The target is a phasin from Aurantimonadaceae, one of the proteins that coat bacterial polyester storage granules. Its sequence is: MSETRGDPFAMPNAQSMLGMDPSQMNETFRSMTQKSMEQSKEAYGRMKAAADEATKALESTMENAHQGSLQLSKRAIDAMRTNAELGFQHLDSMMTAKTFAEMIEMQTAYVRKQVEMATDQVKEMQTLTQAVAQDMMKPGRDAFQKASKGN

The site is a largely helical surface where charged and polar side chains are interspersed with hydrophobic ones. The binder is a nanobody (VHH) of 125 residues, with this starting sequence: QVQLVESGGGSVQAGGSLRLSCAASGSRYRLDIMGWFRQAPGKEREGVAALLTYSGSTYYANSVKGRFTVSLDNAKNTVYLQMNSLKPEDTALYYCAASLHLNYKVLKPEGYNYWGQGTQVTVSA

Co-folded model of the target and the binder:
Amino acid sequence: MSETRGDPFAMPNAQSMLGMDPSQMNETFRSMTQKSMEQSKEAYGRMKAAADEATKALESTMENAHQGSLQLSKRAIDAMRTNAELGFQHLDSMMTAKTFAEMIEMQTAYVRKQVEMATDQVKEMQTLTQAVAQDMMKPGRDAFQKASKGN
Amino acid sequence: QVQLVESGGGSVQAGGSLRLSCAASGSRYRLDIMGWFRQAPGKEREGVAALLTYSGSTYYANSVKGRFTVSLDNAKNTVYLQMNSLKPEDTALYYCAASLHLNYKVLKPEGYNYWGQGTQVTVSA
Repeated sequence: MSETRGDPFAMPNAQSMLGMDPSQMNETFRSMTQKSMEQSKEAYGRMKAAADEATKALESTMENAHQGSLQLSKRAIDAMRTNAELGFQHLDSMMTAKTFAEMIEMQTAYVRKQVEMATDQVKEMQTLTQAVAQDMMKPGRDAFQKASKGN
Repeated sequence: QVQLVESGGGSVQAGGSLRLSCAASGSRYRLDIMGWFRQAPGKEREGVAALLTYSGSTYYANSVKGRFTVSLDNAKNTVYLQMNSLKPEDTALYYCAASLHLNYKVLKPEGYNYWGQGTQVTVSA
């Protein structure tokens, strides 16, 4: 190859630029093919892991939505039970009033209690609703963050 | 959940004094009535004293009127029963009770939602 170095056009061609005999070309091609297969295998592995995490996130989201719906329904039923019990107790107590002044005091106390309970029940439902909403979003957010970071 | 914890019970000679305390905790809502009951062996539980927490009105059984005083410390959520001129007949297990709603069964057990475990008061001759 170096014999014609002083003649710049004698041997420079595509074959010289590659500089490979058939054996070297075979080894290079095999090495490039193996690296490509390894990279594809790793990419497939990352895609499978991301899919598995997405599946887990979906399952967790559906579980959290079901549990959240049950919690909200239970709290609503408990609130209705508490209010009904207070109402029955008030009606029963009204039967014990002997004066108009006693009836006014009992009604005032009942209204005061109703406002206190309603305020507390509204705050509790708002807090629970926010917590359930966050629980429903968390698995998807975590799966997205894992997929983004895992590259 | 409302918890009522009594304290201050014990033994004393006739003519002596004791002061019972009842601390209320765990209530989401203000208790409208706080009261004291007692039960001697072989007898029914009877109302002793009661206090309406909003007005400060007090009620007493005739047997203790003039000798016992019920009071409330709102800051500590604690009701007290000051028992003076104690008699052997006052020997009983004393219970604290509370109601979430106003009613005029203040000396009857039916007027109360929550009960303490009781504290023993013994008055010796």

The structures and the effect of each edit are inferred by computation, not measured. Numbering is sequential along each chain and follows no antibody scheme.

In the starting model, the binder's CDR1 lies against the target between Lys113 and Glu124, CDR2 reaches target Arg112, and CDR3 meets residues from target Gln89 to Lys113. Each trial makes one edit to the best design so far, the incumbent, and is compared with it.

The first trial is Asn113Pro, in CDR3, and the mutant is predicted to bind about as well as the incumbent. Binder Asn113 only grazes target Gln89, and proline makes no lasting contact. New packing appears elsewhere, between binder Tyr29 and target Leu86 and between binder His101 and target His90 and Tyr110, but brings no evident advantage. The starting design stays.

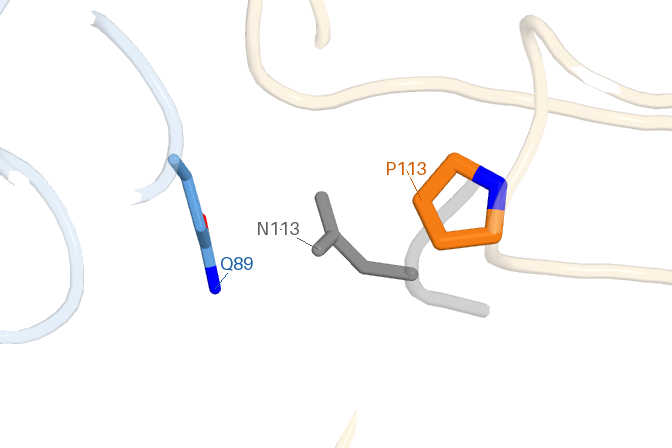
Asn113Pro is shown beside target Gln89, with the old side chain in gray, the new one in orange and the target in blue. Here and below, any dashes link polar atoms that lie close in one sampled model; a bond that most other predictions lack is treated as absent in the text.

Ser55Val, in CDR2, is assessed next, and its computed effect is inconsequential. The serine brushes target Glu105, while valine finds no consistent partner. The position appears too peripheral for this loss of a hydroxyl to matter, and the edit is dropped.

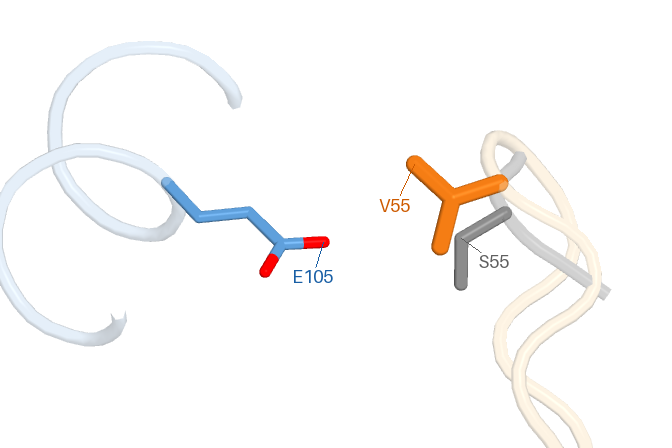
Ser55Val is shown with target Glu105.

For Tyr54Lys, also in CDR2, the predicted binding verdict is much worse. Binder Tyr54 rests against target Arg112 and hydrogen-bonds to it, whereas the lysine variant cannot be placed on the target with confidence. An aromatic ring is a good partner for a guanidinium group, and lysine probably replaces that pairing with repulsion between positive charges. Tyrosine stays.

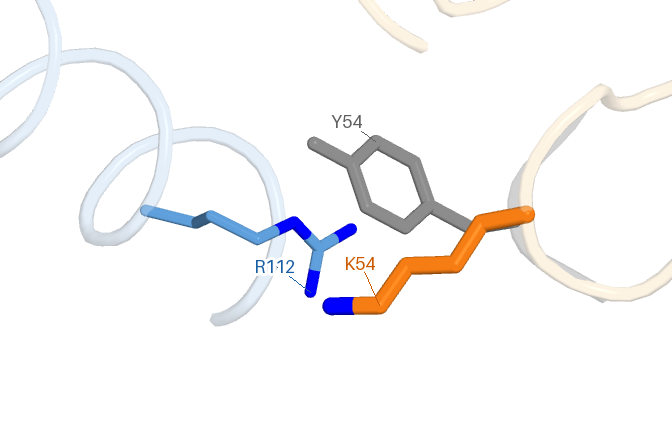
Tyr54Lys is overlaid on the earlier design's pose, beside target Arg112.

The Tyr104Trp mutant, altered in CDR3, is expected to bind more avidly than the incumbent. Tyrosine lies against target Glu102 and Met106 and hydrogen-bonds to Glu105. Tryptophan gives up that bond but packs against all three residues, extends to target Thr96 and Ala97, and gains a backbone hydrogen bond with Thr96. The larger ring system seems to cover this patch more fully, and the variant becomes the incumbent.

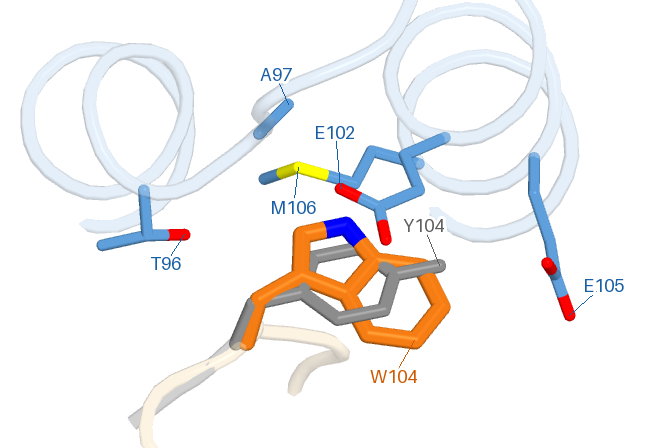
Tyr104Trp is shown among target Thr96, Ala97, Glu102, Glu105 and Met106.

Arg30Ser, in CDR1, is evaluated on this new background, and the prediction is neutral. Arginine engages target Lys113 and Glu116 through backbone hydrogen bonds. Serine preserves these and adds side-chain hydrogen bonds to both residues, yet the extra bonds bring no clear gain here. The incumbent keeps its arginine.

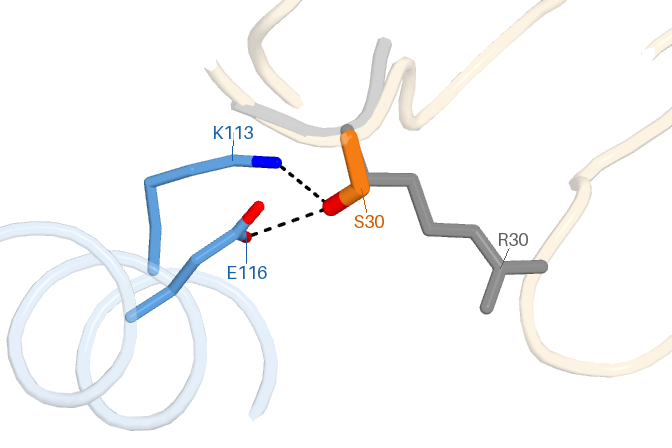
Arg30Ser is shown with target Lys113 and Glu116.

With Arg30Asn at the same position, modelled binding worsens sharply. The incumbent's backbone bonds to target Lys113 and Glu116 have no counterpart to inspect, because the variant yields no reliable arrangement of the complex. Loss of charge is an unlikely cause, since serine is tolerated. Asparagine's shape or backbone preferences may disturb the loop, but the contacts do not settle the matter, and the edit is discarded.

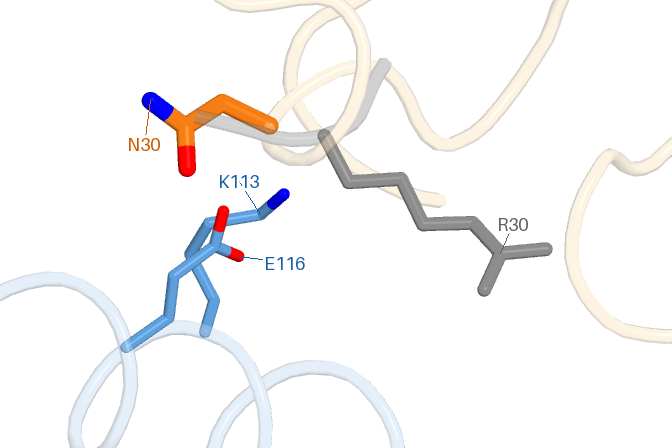
Arg30Asn is overlaid on the earlier design's pose, with target Lys113 and Glu116.

The Tyr29Arg mutant, one position earlier in CDR1, is predicted to bind far less avidly than the incumbent. Binder Tyr29 lies across target Glu116, Met117 and Asp120 and hydrogen-bonds to Asp120. With arginine, the nanobody's placement becomes uncertain. Although acidic neighbors might seem to invite a positive charge, this patch apparently depends on a ring that covers the methionine and the carbon portions of the acids. Tyrosine is retained.

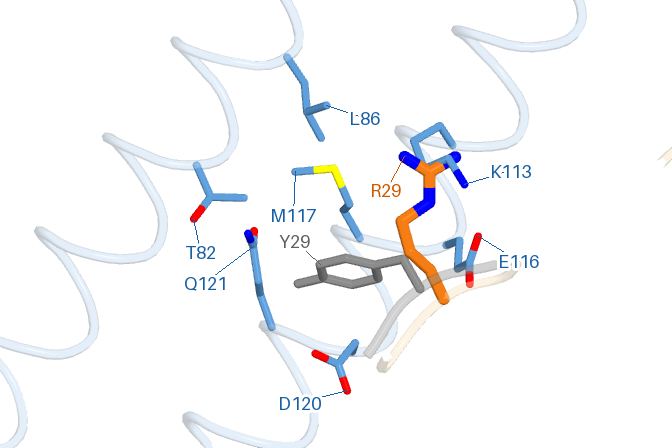
Tyr29Arg is overlaid on the earlier design's pose, among target residues including Glu116, Met117, Asp120 and Gln121.

Leu102Gln, in CDR3, is assessed and computed to be strongly detrimental. Leucine sits against target Glu105, Met106 and Ala109. Glutamine keeps the Ala109 contact and hydrogen-bonds to Glu105, but loses Met106. Binder Trp104 also loses its packing and backbone bond with target Thr96, and binder Tyr29 shifts its hydrogen bond from target Asp120 to Gln121. A polar amide on this nonpolar patch probably unsettles the neighboring loop residues as well, and leucine stays.

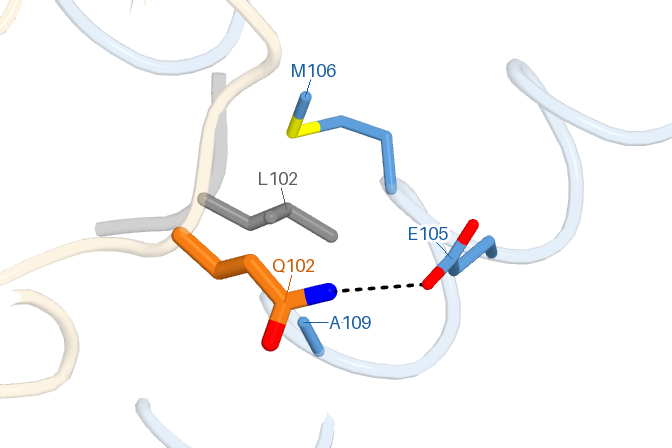
Leu102Gln is shown with target Glu105, Met106 and Ala109.

For the adjacent His101Leu, the predicted verdict is improved binding. Histidine hydrogen-bonds to target Gln89 and Ser93 and leans on Gln89. Leucine forfeits the bonds but nestles among target Leu86, Gln89, His90 and Lys113. Broader packing, which can include the carbon stems of polar side chains, appears to be worth more here than the hydrogen bonds. The edit joins Trp104 in the new incumbent.

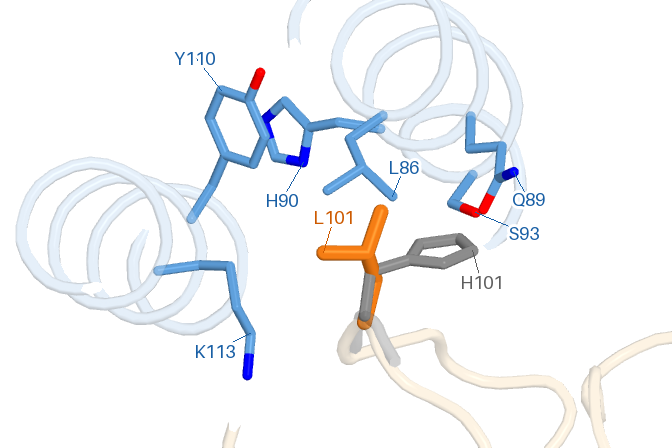
His101Leu is shown among target Leu86, Gln89, His90, Ser93, Tyr110 and Lys113.

The Leu101Ala mutant is expected to bind less avidly than this incumbent. Alanine loses the packing against target Leu86, His90 and Lys113 and scarcely reaches Gln89. This suggests that leucine's advantage comes from filling the space, beyond merely removing histidine. Leucine is kept.

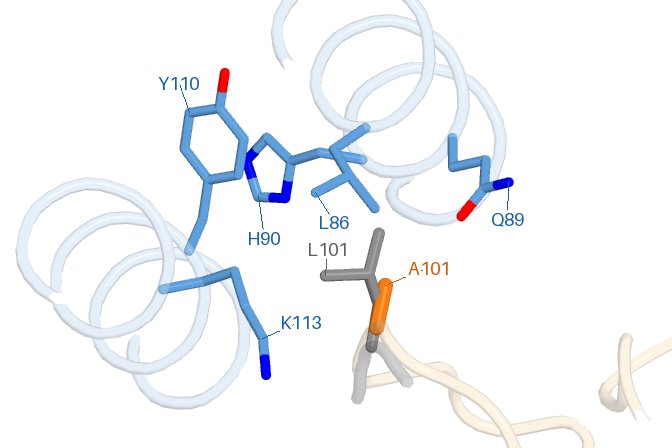
Leu101Ala is shown with target Leu86, Gln89, His90, Tyr110 and Lys113.

Arg30Ser is evaluated again, now alongside binder Leu101, and its computed effect is beneficial. As before, serine keeps the backbone bonds to target Lys113 and Glu116 and adds bonds of its own. This time other contacts appear too: binder Arg28 packs against target Asp120, binder Tyr29 hydrogen-bonds to target Gln121, and binder Leu101 reaches target Tyr110. Ser30 and Leu101 both touch target Lys113, so the two loops may settle together, which would explain why the same edit fares differently on this background. The variant becomes the incumbent.

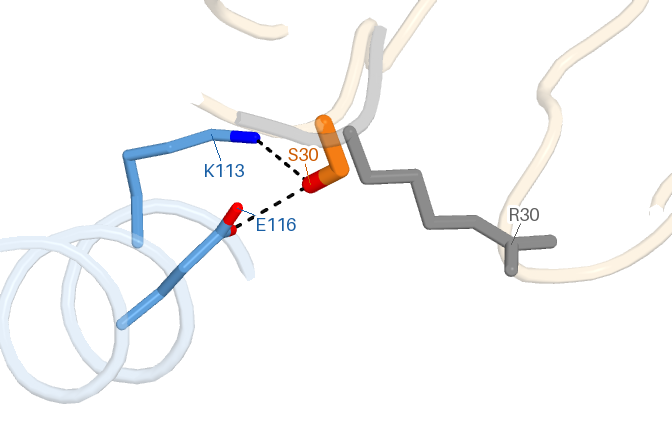
Arg30Ser is shown beside target Lys113 and Glu116.

With Leu102Met, predicted binding holds steady. Methionine retains leucine's packing against target Met106 and Ala109, though not against Glu105. Set beside the glutamine result, this suggests that nonpolar character matters more at this position than exact shape. The incumbent is unchanged.

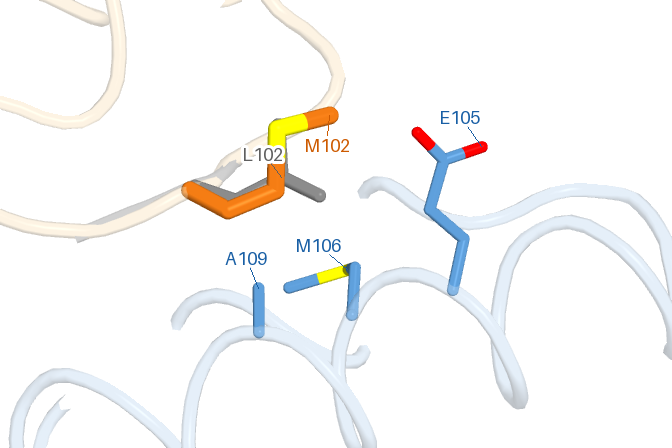
Leu102Met is shown with target Glu105, Met106 and Ala109.

The Leu100Ile mutant, in CDR3, is predicted to bind much as the incumbent does. Both residues make a backbone hydrogen bond to target Lys113, and isoleucine adds some packing against it. The main interaction seems indifferent to which isomer is present, and the edit is not carried forward.

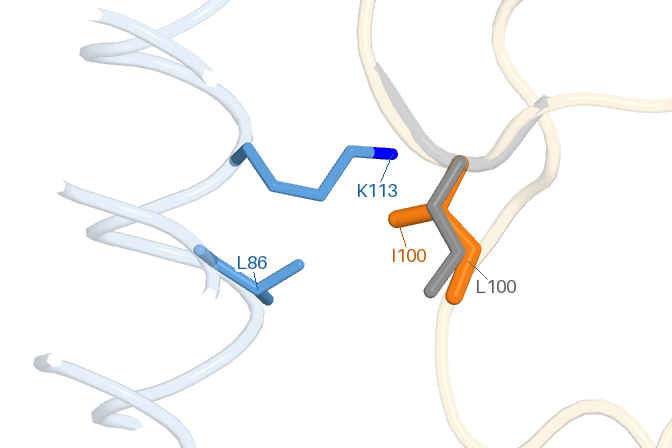
Leu100Ile is shown with target Leu86 and Lys113.

Asn113Asp is assessed, and the modelled effect is negligible. Aspartate, like the binder's asparagine, only skims target Gln89, so the new charge has no apparent partner. Asparagine stays.

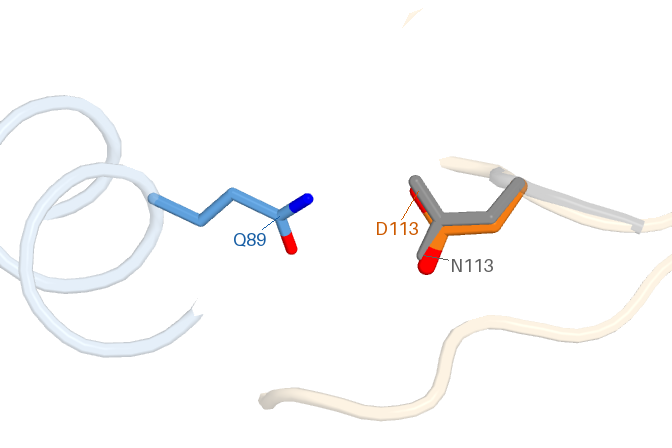
Asn113Asp is shown beside target Gln89.

For Asn113His, the predicted binding verdict is essentially unchanged. Histidine makes the same glancing contact with target Gln89 as asparagine, consistent with a position at the rim of the interface. The incumbent stands.

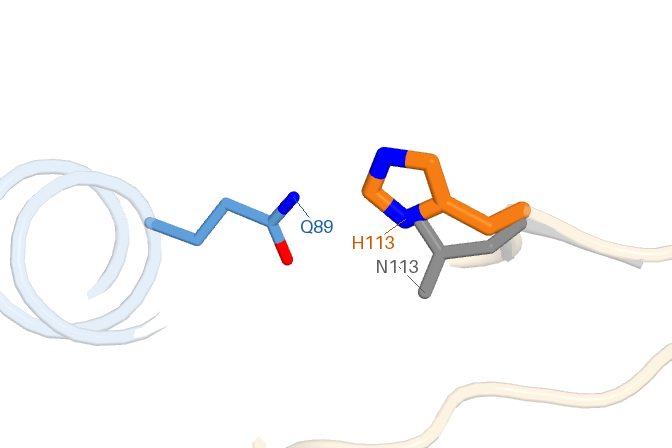
Asn113His is shown beside target Gln89.

The best design overall is Arg30Ser/His101Leu/Tyr104Trp. It is predicted to bind far better than the starting nanobody, although its interface is modelled with only moderate confidence. Its sequence is: QVQLVESGGGSVQAGGSLRLSCAASGSRYSLDIMGWFRQAPGKEREGVAALLTYSGSTYYANSVKGRFTVSLDNAKNTVYLQMNSLKPEDTALYYCAASLLLNWKVLKPEGYNYWGQGTQVTVSA

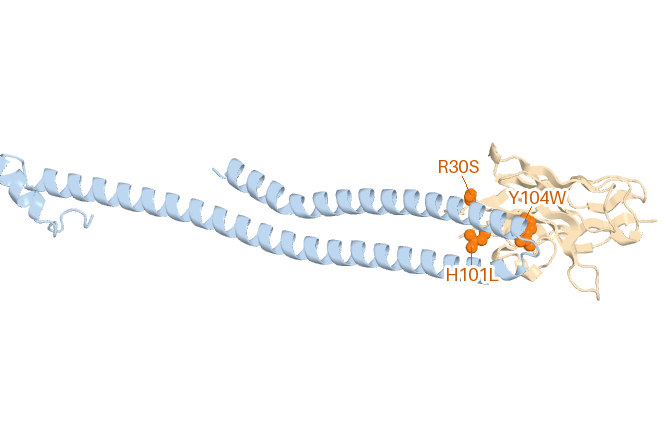
The whole final complex is shown with the target in pale blue, the binder in pale orange and the side chains that differ from the start as orange spheres.

Against this phasin, the predictions favor a CDR3 with substantial hydrophobic side chains. Binder position 101 does best with leucine, which reaches target Leu86, His90 and Tyr110. Position 102 takes leucine or methionine over target Met106 and Ala109, and position 104 prefers tryptophan to tyrosine across the patch from target Thr96 to Met106. They also favor keeping binder Tyr29 against target Met117 and its acidic neighbors, and binder Tyr54 against target Arg112.

Polar contacts complete the modelled interface. With Leu101 in place, serine is preferred at binder position 30, where it bonds to target Lys113 and Glu116. Salt bridges persist from binder Arg28 to target Asp120 and Glu124 and from binder Asp32 to target Lys113, though no trial tests them. The edits tried at binder positions 55, 100 and 113 make little difference. The predictions disfavor arginine at 29, asparagine at 30, lysine at 54, a side chain as small as alanine at 101 and a polar amide at 102.